# Fitting an antibody to an X8 domain-containing protein

The target was an X8 domain-containing protein from Pentapetalae.

Target sequence: MNSPMLKILIALLLFTLSFQAYGQFEEWCIADEQTPDEELQRAMDWACEKGGADCSKIKVNQPCYLPNTLKDHASYAFNNYYQRFKHKGASCYFNAAAITTDLDPSHGSCKYELFP

Starting antibody Fv, numbered sequentially along each chain: VH: QVQLVESGGGVVRPGRSLRLSCAASGFPLSEYFMNWVRQAPGKGLEWVAYISPRGSTTYYRDSVKGRFTISRDDSKNTLYLQMNSLRTEDTAVYYCARFRPPLPQPNISPEDGTVWGLGTTVTVSS VL: DIVMTQSPLSLSVTPGEPASISCRSSQSLSFGFAANFLDWYLQKPGHSPQLLIYLASNRASGVPDRFSGSGSGTEYTLKISRVEAEDVGVYYCMQDLEFPDTFGQGTKLEIK

Structure prediction before any mutation:
Amino acid sequence: MNSPMLKILIALLLFTLSFQAYGQFEEWCIADEQTPDEELQRAMDWACEKGGADCSKIKVNQPCYLPNTLKDHASYAFNNYYQRFKHKGASCYFNAAAITTDLDPSHGSCKYELFP
Amino acid sequence: QVQLVESGGGVVRPGRSLRLSCAASGFPLSEYFMNWVRQAPGKGLEWVAYISPRGSTTYYRDSVKGRFTISRDDSKNTLYLQMNSLRTEDTAVYYCARFRPPLPQPNISPEDGTVWGLGTTVTVSS
Amino acid sequence: DIVMTQSPLSLSVTPGEPASISCRSSQSLSFGFAANFLDWYLQKPGHSPQLLIYLASNRASGVPDRFSGSGSGTEYTLKISRVEAEDVGVYYCMQDLEFPDTFGQGTKLEIK
Repeated sequence: MNSPMLKILIALLLFTLSFQAYGQFEEWCIADEQTPDEELQRAMDWACEKGGADCSKIKVNQPCYLPNTLKDHASYAFNNYYQRFKHKGASCYFNAAAITTDLDPSHGSCKYELFP
Repeated sequence: QVQLVESGGGVVRPGRSLRLSCAASGFPLSEYFMNWVRQAPGKGLEWVAYISPRGSTTYYRDSVKGRFTISRDDSKNTLYLQMNSLRTEDTAVYYCARFRPPLPQPNISPEDGTVWGLGTTVTVSS
Repeated sequence: DIVMTQSPLSLSVTPGEPASISCRSSQSLSFGFAANFLDWYLQKPGHSPQLLIYLASNRASGVPDRFSGSGSGTEYTLKISRVEAEDVGVYYCMQDLEFPDTFGQGTKLEIK
């Protein structure tokens, strides 16, 4: 194996290892800003009621209530669902209402879960 | 091998209470959505109650709300249904069940598939 | 509550011939692009229910390929391409889109 080919193989390996590690440890699931409110509400209701997300923290006087917006409440619910059930096959899809991010969406008193 | 075994059924008069137990083996009960489903003699299936993984989130069909309580003891890997103020229309075989995950996806791991118990019979009569 | 209506309620089928069971919901069970929250169960005589089809069209593990499901919205169909003696029992459709989960009335399949 010549030097140029070995360098390419090593670079590909390092890229795939970094990509895997990145996806496992630094991936949150939040609302897609382009999603219409009706679709966000429907997806959040499903996550909280049927999907098993713990939505108690987005209620009045709870740590994730503020900002009191549908987008922030849906983002919390989507992430809680995703983190709790990703090892059971949950995905960050929500009928295209959600996207993944590597930027910690936590703010103020609201801590978004990130599970291994 | 995954298994669910119900117990605690019996014959009781209206207004009395029973507690059904469902012992799980082969999987940790705390990591799954769990359900009670009943079937009256000669009738179809009727969902009764639901409890989320690790959870305090529960749901009930309207006709049992306020009378029935689903719970679990993770240290015993056991699911419960406390049935108070029993009525004759509660007469049924009661199943505990692990349903498929509530996920909008076509591929479910065999490890996470459905499991139903054999049922325990509750008869409420005068 | 979402009402699930099955037809027929009873079938008598000669072995080797096809069978078809319909399920109609009082409101759409579709959520997202391709997800239809409709499952099919078989309860064989003396047994607890077993899952056959989930999300309208996906066979559960170990279910023979002579079973197939289709449909969307409010209309769903379970088909058995060639009925065998082991297929005897009561078939239920169930929706799990919203609480309370609800079942159809059941369709009893017998061998003629």

Every structure and outcome here was computed rather than measured, with each effect judged by comparing predicted interfaces.

## 1. Heavy-chain P53V + P106V

We began with heavy-chain P53V + P106V, and the predicted gain was large. Pro53 had made a backbone hydrogen bond to the target's Arg84, which Val53 only grazed. In CDR-H3, Val106 rested against target Gly89, where proline had lacked a stable partner, and Gln105 gave up its packing there.

Nearby, heavy-chain Pro102 settled against target Trp46 and Phe85 and made a backbone hydrogen bond to Tyr81. Removing a proline may have let the loop reseat, but we could not credit either replacement alone. This design became the incumbent, our best so far.

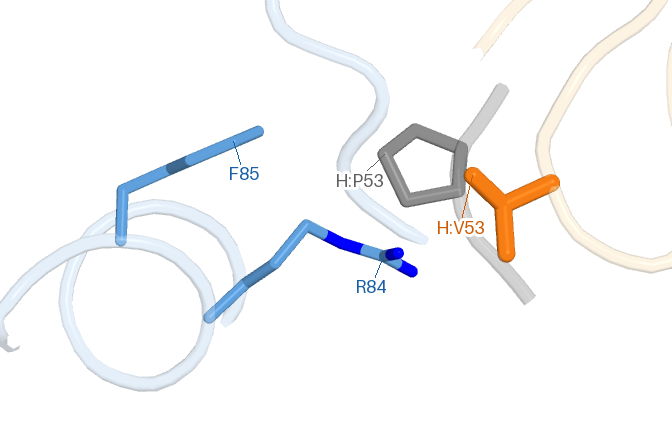
Heavy-chain P53V beside target Arg84 and Phe85, with the old side chain gray, the new one orange and target residues blue. Dashes in these pictures mark polar contacts in a single prediction; the text goes by what most predictions agree on, which may be fewer bonds.

## 2. Light-chain G32M

Light-chain G32M, in CDR-L1, scored above the incumbent. Glycine had merely brushed target Asn95, whereas methionine reached Ala43 and Phe94, plausibly covering hydrophobic surface that glycine could not. Elsewhere, light-chain Asp96 gained a salt bridge to target Lys50, and heavy-chain Arg54 was no longer near the like-charged target Arg84. We carried Met32 forward with both valines.

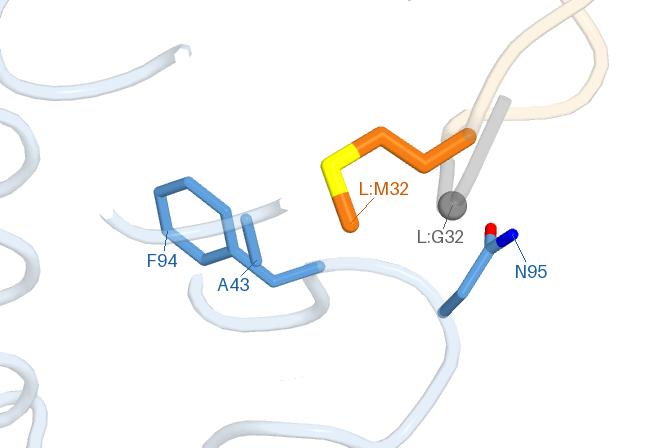
Light-chain G32M with target Ala43, Phe94 and Asn95.

## 3. Heavy-chain F33W + light-chain D96Y

Heavy-chain F33W + light-chain D96Y brought a large predicted loss. In CDR-H1, tryptophan kept phenylalanine's contact with target Phe85 but lost Gly52. In CDR-L3, tyrosine traded the salt bridge to target Lys50 for a backbone hydrogen bond. Heavy-chain Pro102 also let go of target Trp46, Gly51 and Tyr81. Added bulk, lost charge or both could have been responsible, and we kept neither replacement.

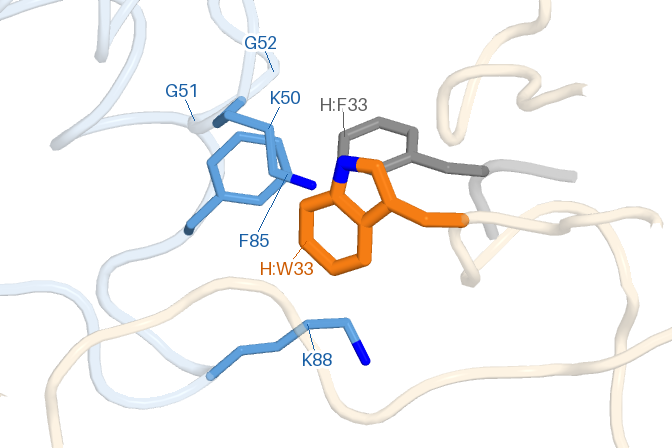
Heavy-chain F33W among target Lys50, Gly51, Gly52, Phe85 and Lys88.

## 4. Light-chain D101Y

For light-chain D101Y, the predicted effect was strongly negative. This CDR-L3 aspartate had formed a salt bridge with target Lys50, which a neutral aromatic ring cannot do. That suggested the charge mattered, but the tyrosine could not be placed reliably, so its contacts remained unknown.

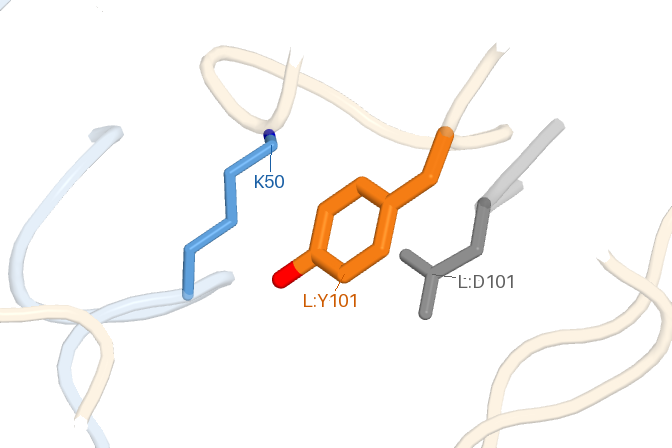
Light-chain D101Y and target Lys50.

## 5. Heavy-chain Y59N + V106S

Next came heavy-chain Y59N + V106S, which scored below the incumbent. Tyr59, in CDR-H2, had leaned on target Glu49, and Val106 on Gly89. Neither smaller, polar successor held a lasting contact. The hydrogen bond from heavy-chain Gln105 to target Ser91 also went, as did the light-chain Asp96 salt bridge. This pair alone could not tell us which replacement carried the cost.

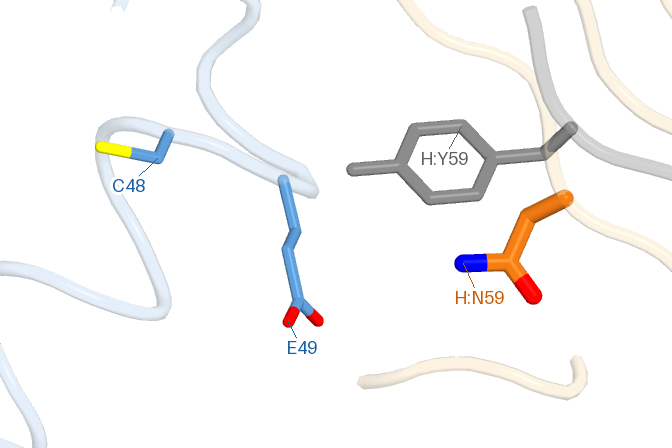
Heavy-chain Y59N near target Cys48 and Glu49.

## 6. Light-chain F37M

Light-chain F37M was expected to reduce affinity sharply. The CDR-L1 phenylalanine had lain against target Trp46, while methionine found no consistent partner. Heavy-chain Pro102 and Pro104 lost that tryptophan too, and a new backbone hydrogen bond between light-chain Met32 and target Asn95 did not compensate. Being hydrophobic was apparently insufficient: the flat, rigid ring may have organized both chains around Trp46.

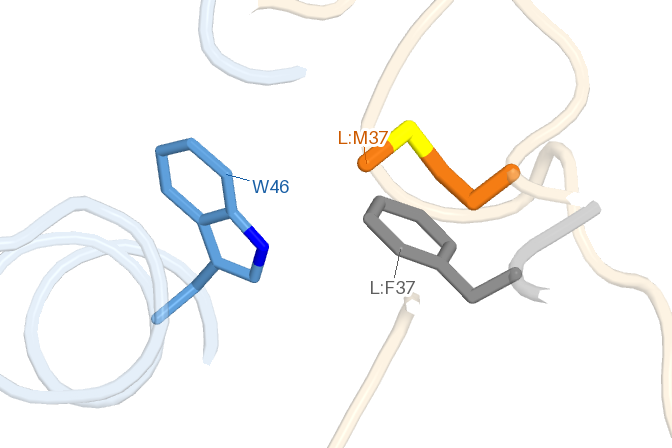
Light-chain F37M beside target Trp46.

## 7. Light-chain F31Y

With light-chain F31Y, also in CDR-L1, the prediction was essentially unchanged. Phenylalanine had contacted target Arg42 and Trp46. Tyrosine kept Arg42, dropped Trp46 and added a backbone hydrogen bond to Asn95, while light-chain Asp96 lost its salt bridge. These changes may have offset one another, and the incumbent stayed.

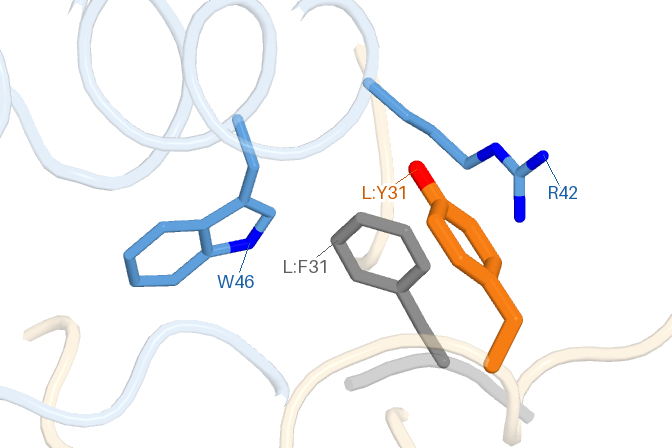
Light-chain F31Y with target Arg42 and Trp46.

## 8. Heavy-chain L103I

Heavy-chain L103I scored about level with the incumbent. Like leucine, isoleucine at this CDR-H3 position nestled against target Phe85, Lys88 and Ala90. The patch seemed indifferent to where a hydrophobic side chain branched, and we retained leucine.

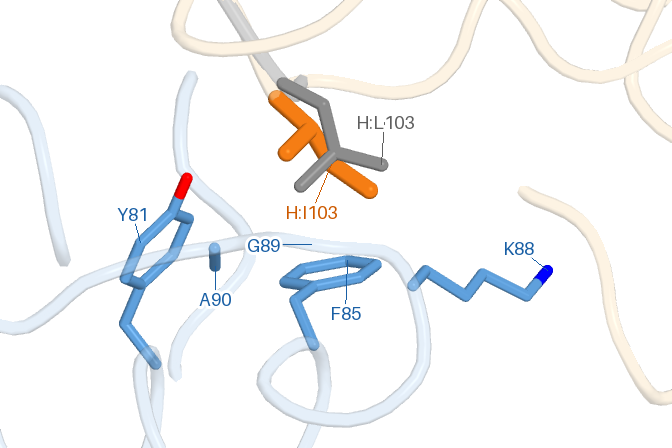
Heavy-chain L103I among target Tyr81, Phe85, Lys88, Gly89 and Ala90.

## 9. Heavy-chain Y32S

Heavy-chain Y32S, in CDR-H1, gave a predicted loss. Tyr32 had hydrogen-bonded to target Lys88 in the starting antibody, but it had no persistent target contact in the incumbent, and serine made none either. So the contacts did not explain this result. Perhaps the ring supported the antibody's own loops.

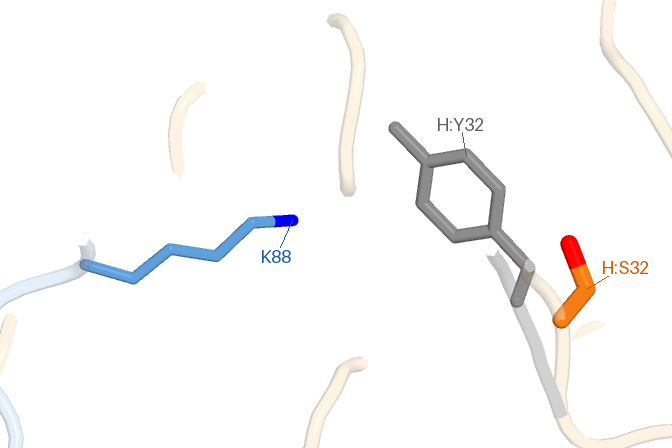
Heavy-chain Y32S and target Lys88.

## 10. Heavy-chain Y59Q

The predicted effect of heavy-chain Y59Q was roughly neutral. Glutamine gave up tyrosine's packing against target Glu49, and heavy-chain Gln105 exchanged its hydrogen bond to target Ser91 for contact with Ala90. Tyr59 stayed, but its contact looked dispensable. Thinking back to design 5, that cast suspicion on V106S, although asparagine and glutamine need not behave alike.

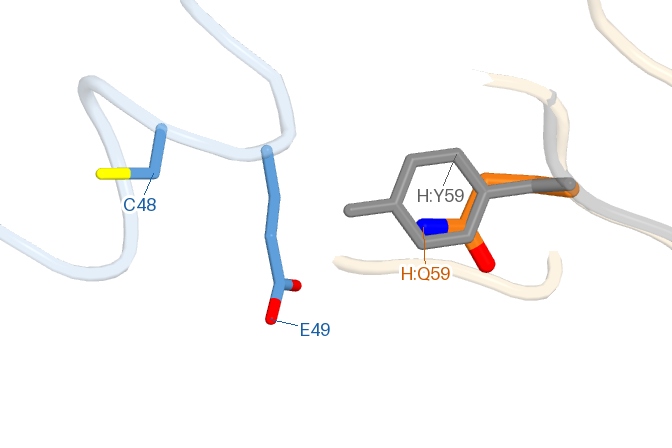
Heavy-chain Y59Q near target Cys48 and Glu49.

## 11. Heavy-chain L103W

Heavy-chain L103W was expected to leave affinity about where it was. Tryptophan kept leucine's partners, reached target Tyr81 and Gly89 as well, and hydrogen-bonded to the Lys88 backbone. Next door, however, heavy-chain Pro102 lost target Trp46, Gly51 and Tyr81 while picking up Lys50. The larger ring seemed to gain at its neighbor's expense, and we did not adopt it.

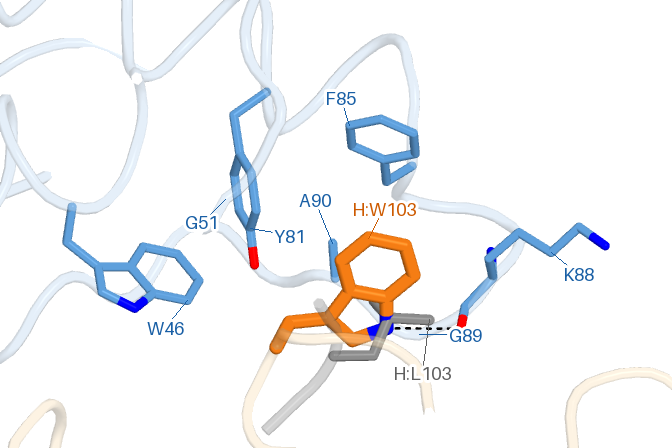
Heavy-chain L103W with target residues including Trp46, Tyr81, Phe85 and Lys88.

## 12. Heavy-chain V53I + Q105K

Together, heavy-chain V53I + Q105K had a negative predicted effect. Isoleucine lost valine's faint contact with target Arg84, and lysine offered nothing in place of glutamine's hydrogen bond to Ser91. Heavy-chain Pro104 and light-chain Phe31 both came off target Trp46, and the light-chain Asp96 salt bridge broke. That wider loosening may have mattered most, though we could not assign it to one replacement.

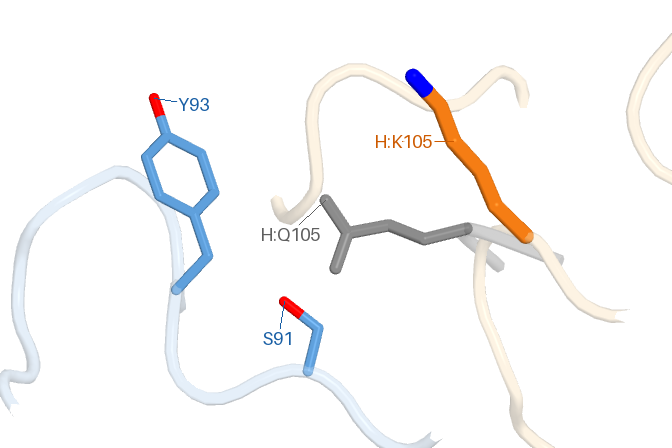
Heavy-chain Q105K beside target Ser91 and Tyr93.

## 13. Heavy-chain Y50F + Q105L

Heavy-chain Y50F + Q105L scored far below the incumbent. In CDR-H2, Tyr50 had skimmed target Glu49 and Gly52, and phenylalanine held neither. Leu105, whose side chain cannot hydrogen-bond, left target Ser91 for Gly89, while heavy-chain Val106 lost Gly89 and Pro104 lost target Trp46. Leucine may have displaced its loop neighbors, but the missing tyrosine hydroxyl could also have contributed.

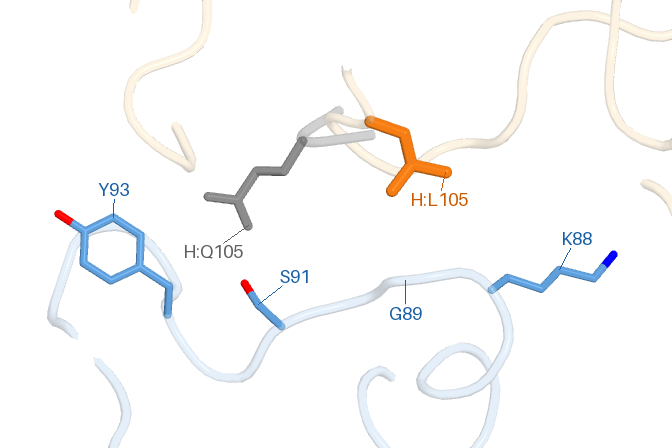
Heavy-chain Q105L with target Lys88, Gly89, Ser91 and Tyr93.

## 14. Heavy-chain P102Y

A large predicted loss followed heavy-chain P102Y. Proline had fitted against target Trp46, Gly51 and Phe85, with its backbone bonded to Tyr81. Tyrosine instead lay against target Lys50 and hydrogen-bonded to it. Heavy-chain Phe33 lost target Gly52 and Phe85, and the light-chain Asp96 salt bridge gave way to a backbone hydrogen bond. The site probably suited a compact ring and lacked room for tyrosine.

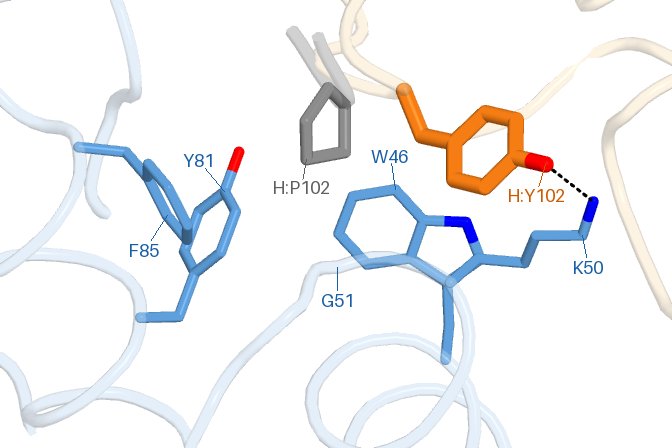
Heavy-chain P102Y among target Trp46, Lys50, Gly51, Tyr81 and Phe85.

## 15. Light-chain F31W

Light-chain F31W produced no clear predicted gain or loss. Tryptophan preserved the contacts with target Arg42 and Trp46 and added a backbone hydrogen bond to Asn95, while heavy-chain Arg54 came close to the like-charged target Arg84. As with tyrosine, the position appeared to tolerate another aromatic without rewarding it, so Phe31 remained.

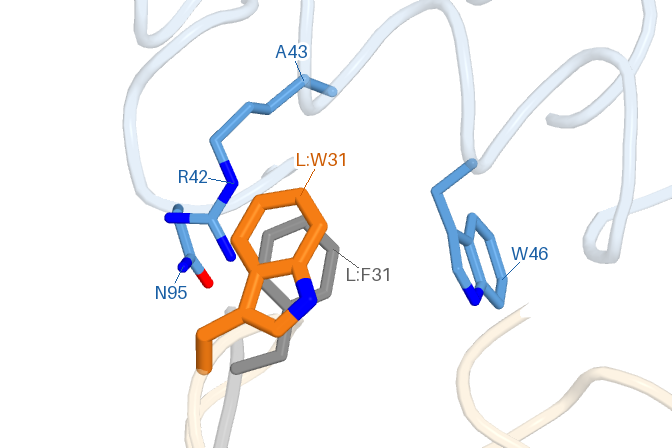
Light-chain F31W, with the old binder overlaid on the new pose, beside target Arg42, Ala43, Trp46 and Asn95.

## 16. Heavy-chain P104A

Heavy-chain P104A was expected to reduce affinity. Proline's ring had pressed against target Trp46, and alanine did not sustain that contact. Light-chain Phe31 also left Trp46, and the polar links from heavy-chain Gln105 and light-chain Asp96 disappeared. Proline likely supplied both a nonpolar face and a backbone constraint for CDR-H3.

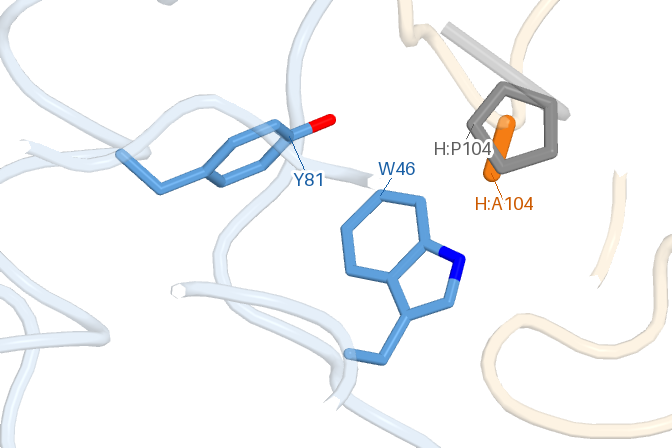
Heavy-chain P104A near target Trp46 and Tyr81.

## 17. Heavy-chain V53I + P104E

Heavy-chain V53I + P104E had a strongly negative predicted effect. Isoleucine, like valine, hardly met target Arg84. Glutamate abandoned proline's contact with target Trp46 and hydrogen-bonded to Tyr81 and Ser91, while heavy-chain Pro102 lost target Trp46, Gly51 and Tyr81. New polar bonds apparently could not repay the disrupted packing, although neither replacement was tested alone.

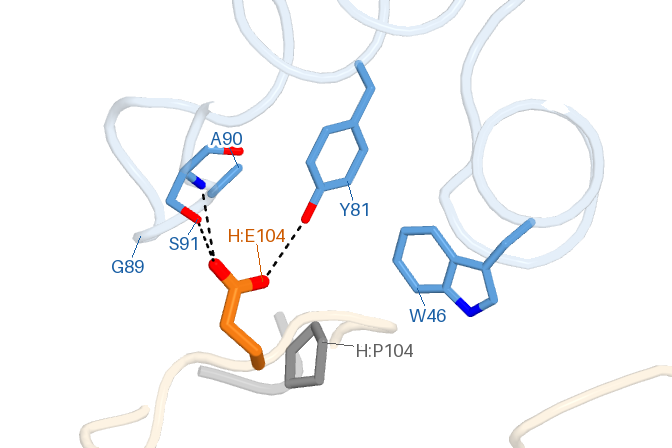
Heavy-chain P104E with target Trp46, Tyr81, Gly89, Ala90 and Ser91.

## What this target wanted

The best overall was design 2, carrying heavy-chain P53V + P106V and light-chain G32M. It scored far above the starting antibody, and its interface was predicted with confidence.

Final sequence: VH: QVQLVESGGGVVRPGRSLRLSCAASGFPLSEYFMNWVRQAPGKGLEWVAYISVRGSTTYYRDSVKGRFTISRDDSKNTLYLQMNSLRTEDTAVYYCARFRPPLPQVNISPEDGTVWGLGTTVTVSS VL: DIVMTQSPLSLSVTPGEPASISCRSSQSLSFMFAANFLDWYLQKPGHSPQLLIYLASNRASGVPDRFSGSGSGTEYTLKISRVEAEDVGVYYCMQDLEFPDTFGQGTKLEIK

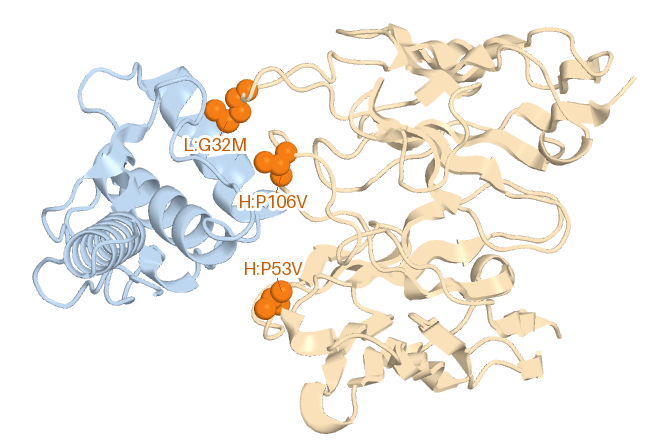
The whole final complex, with the target pale blue, the antibody pale orange and side chains that differ from the start as orange spheres.

So what did the predictions favor? First, they favored rings around target Trp46: compact prolines at heavy-chain 102 and 104, phenylalanine at light-chain 37, and an aromatic at light-chain 31. Second, they favored nonpolar coverage beside that core, with light-chain Met32 on target Ala43 and Phe94, and a hydrophobic residue at heavy-chain 103 against target Phe85. Heavy-chain Phe33, Val53, Gln105 and Val106 belonged to the preferred arrangement too, though their evidence came only from paired replacements.

Third, they favored acids facing target Lys50, most clearly light-chain Asp101, with weaker support for Asp96. Heavy-chain Asp112 likewise paired with target Lys88 but was never varied.

They argued against enlarging heavy-chain Pro102, shrinking heavy-chain Tyr32, removing those light-chain acids, or giving up the proline packing on target Trp46 for extra hydrogen bonds. A new contact seemed most useful when the fit of its neighbors survived.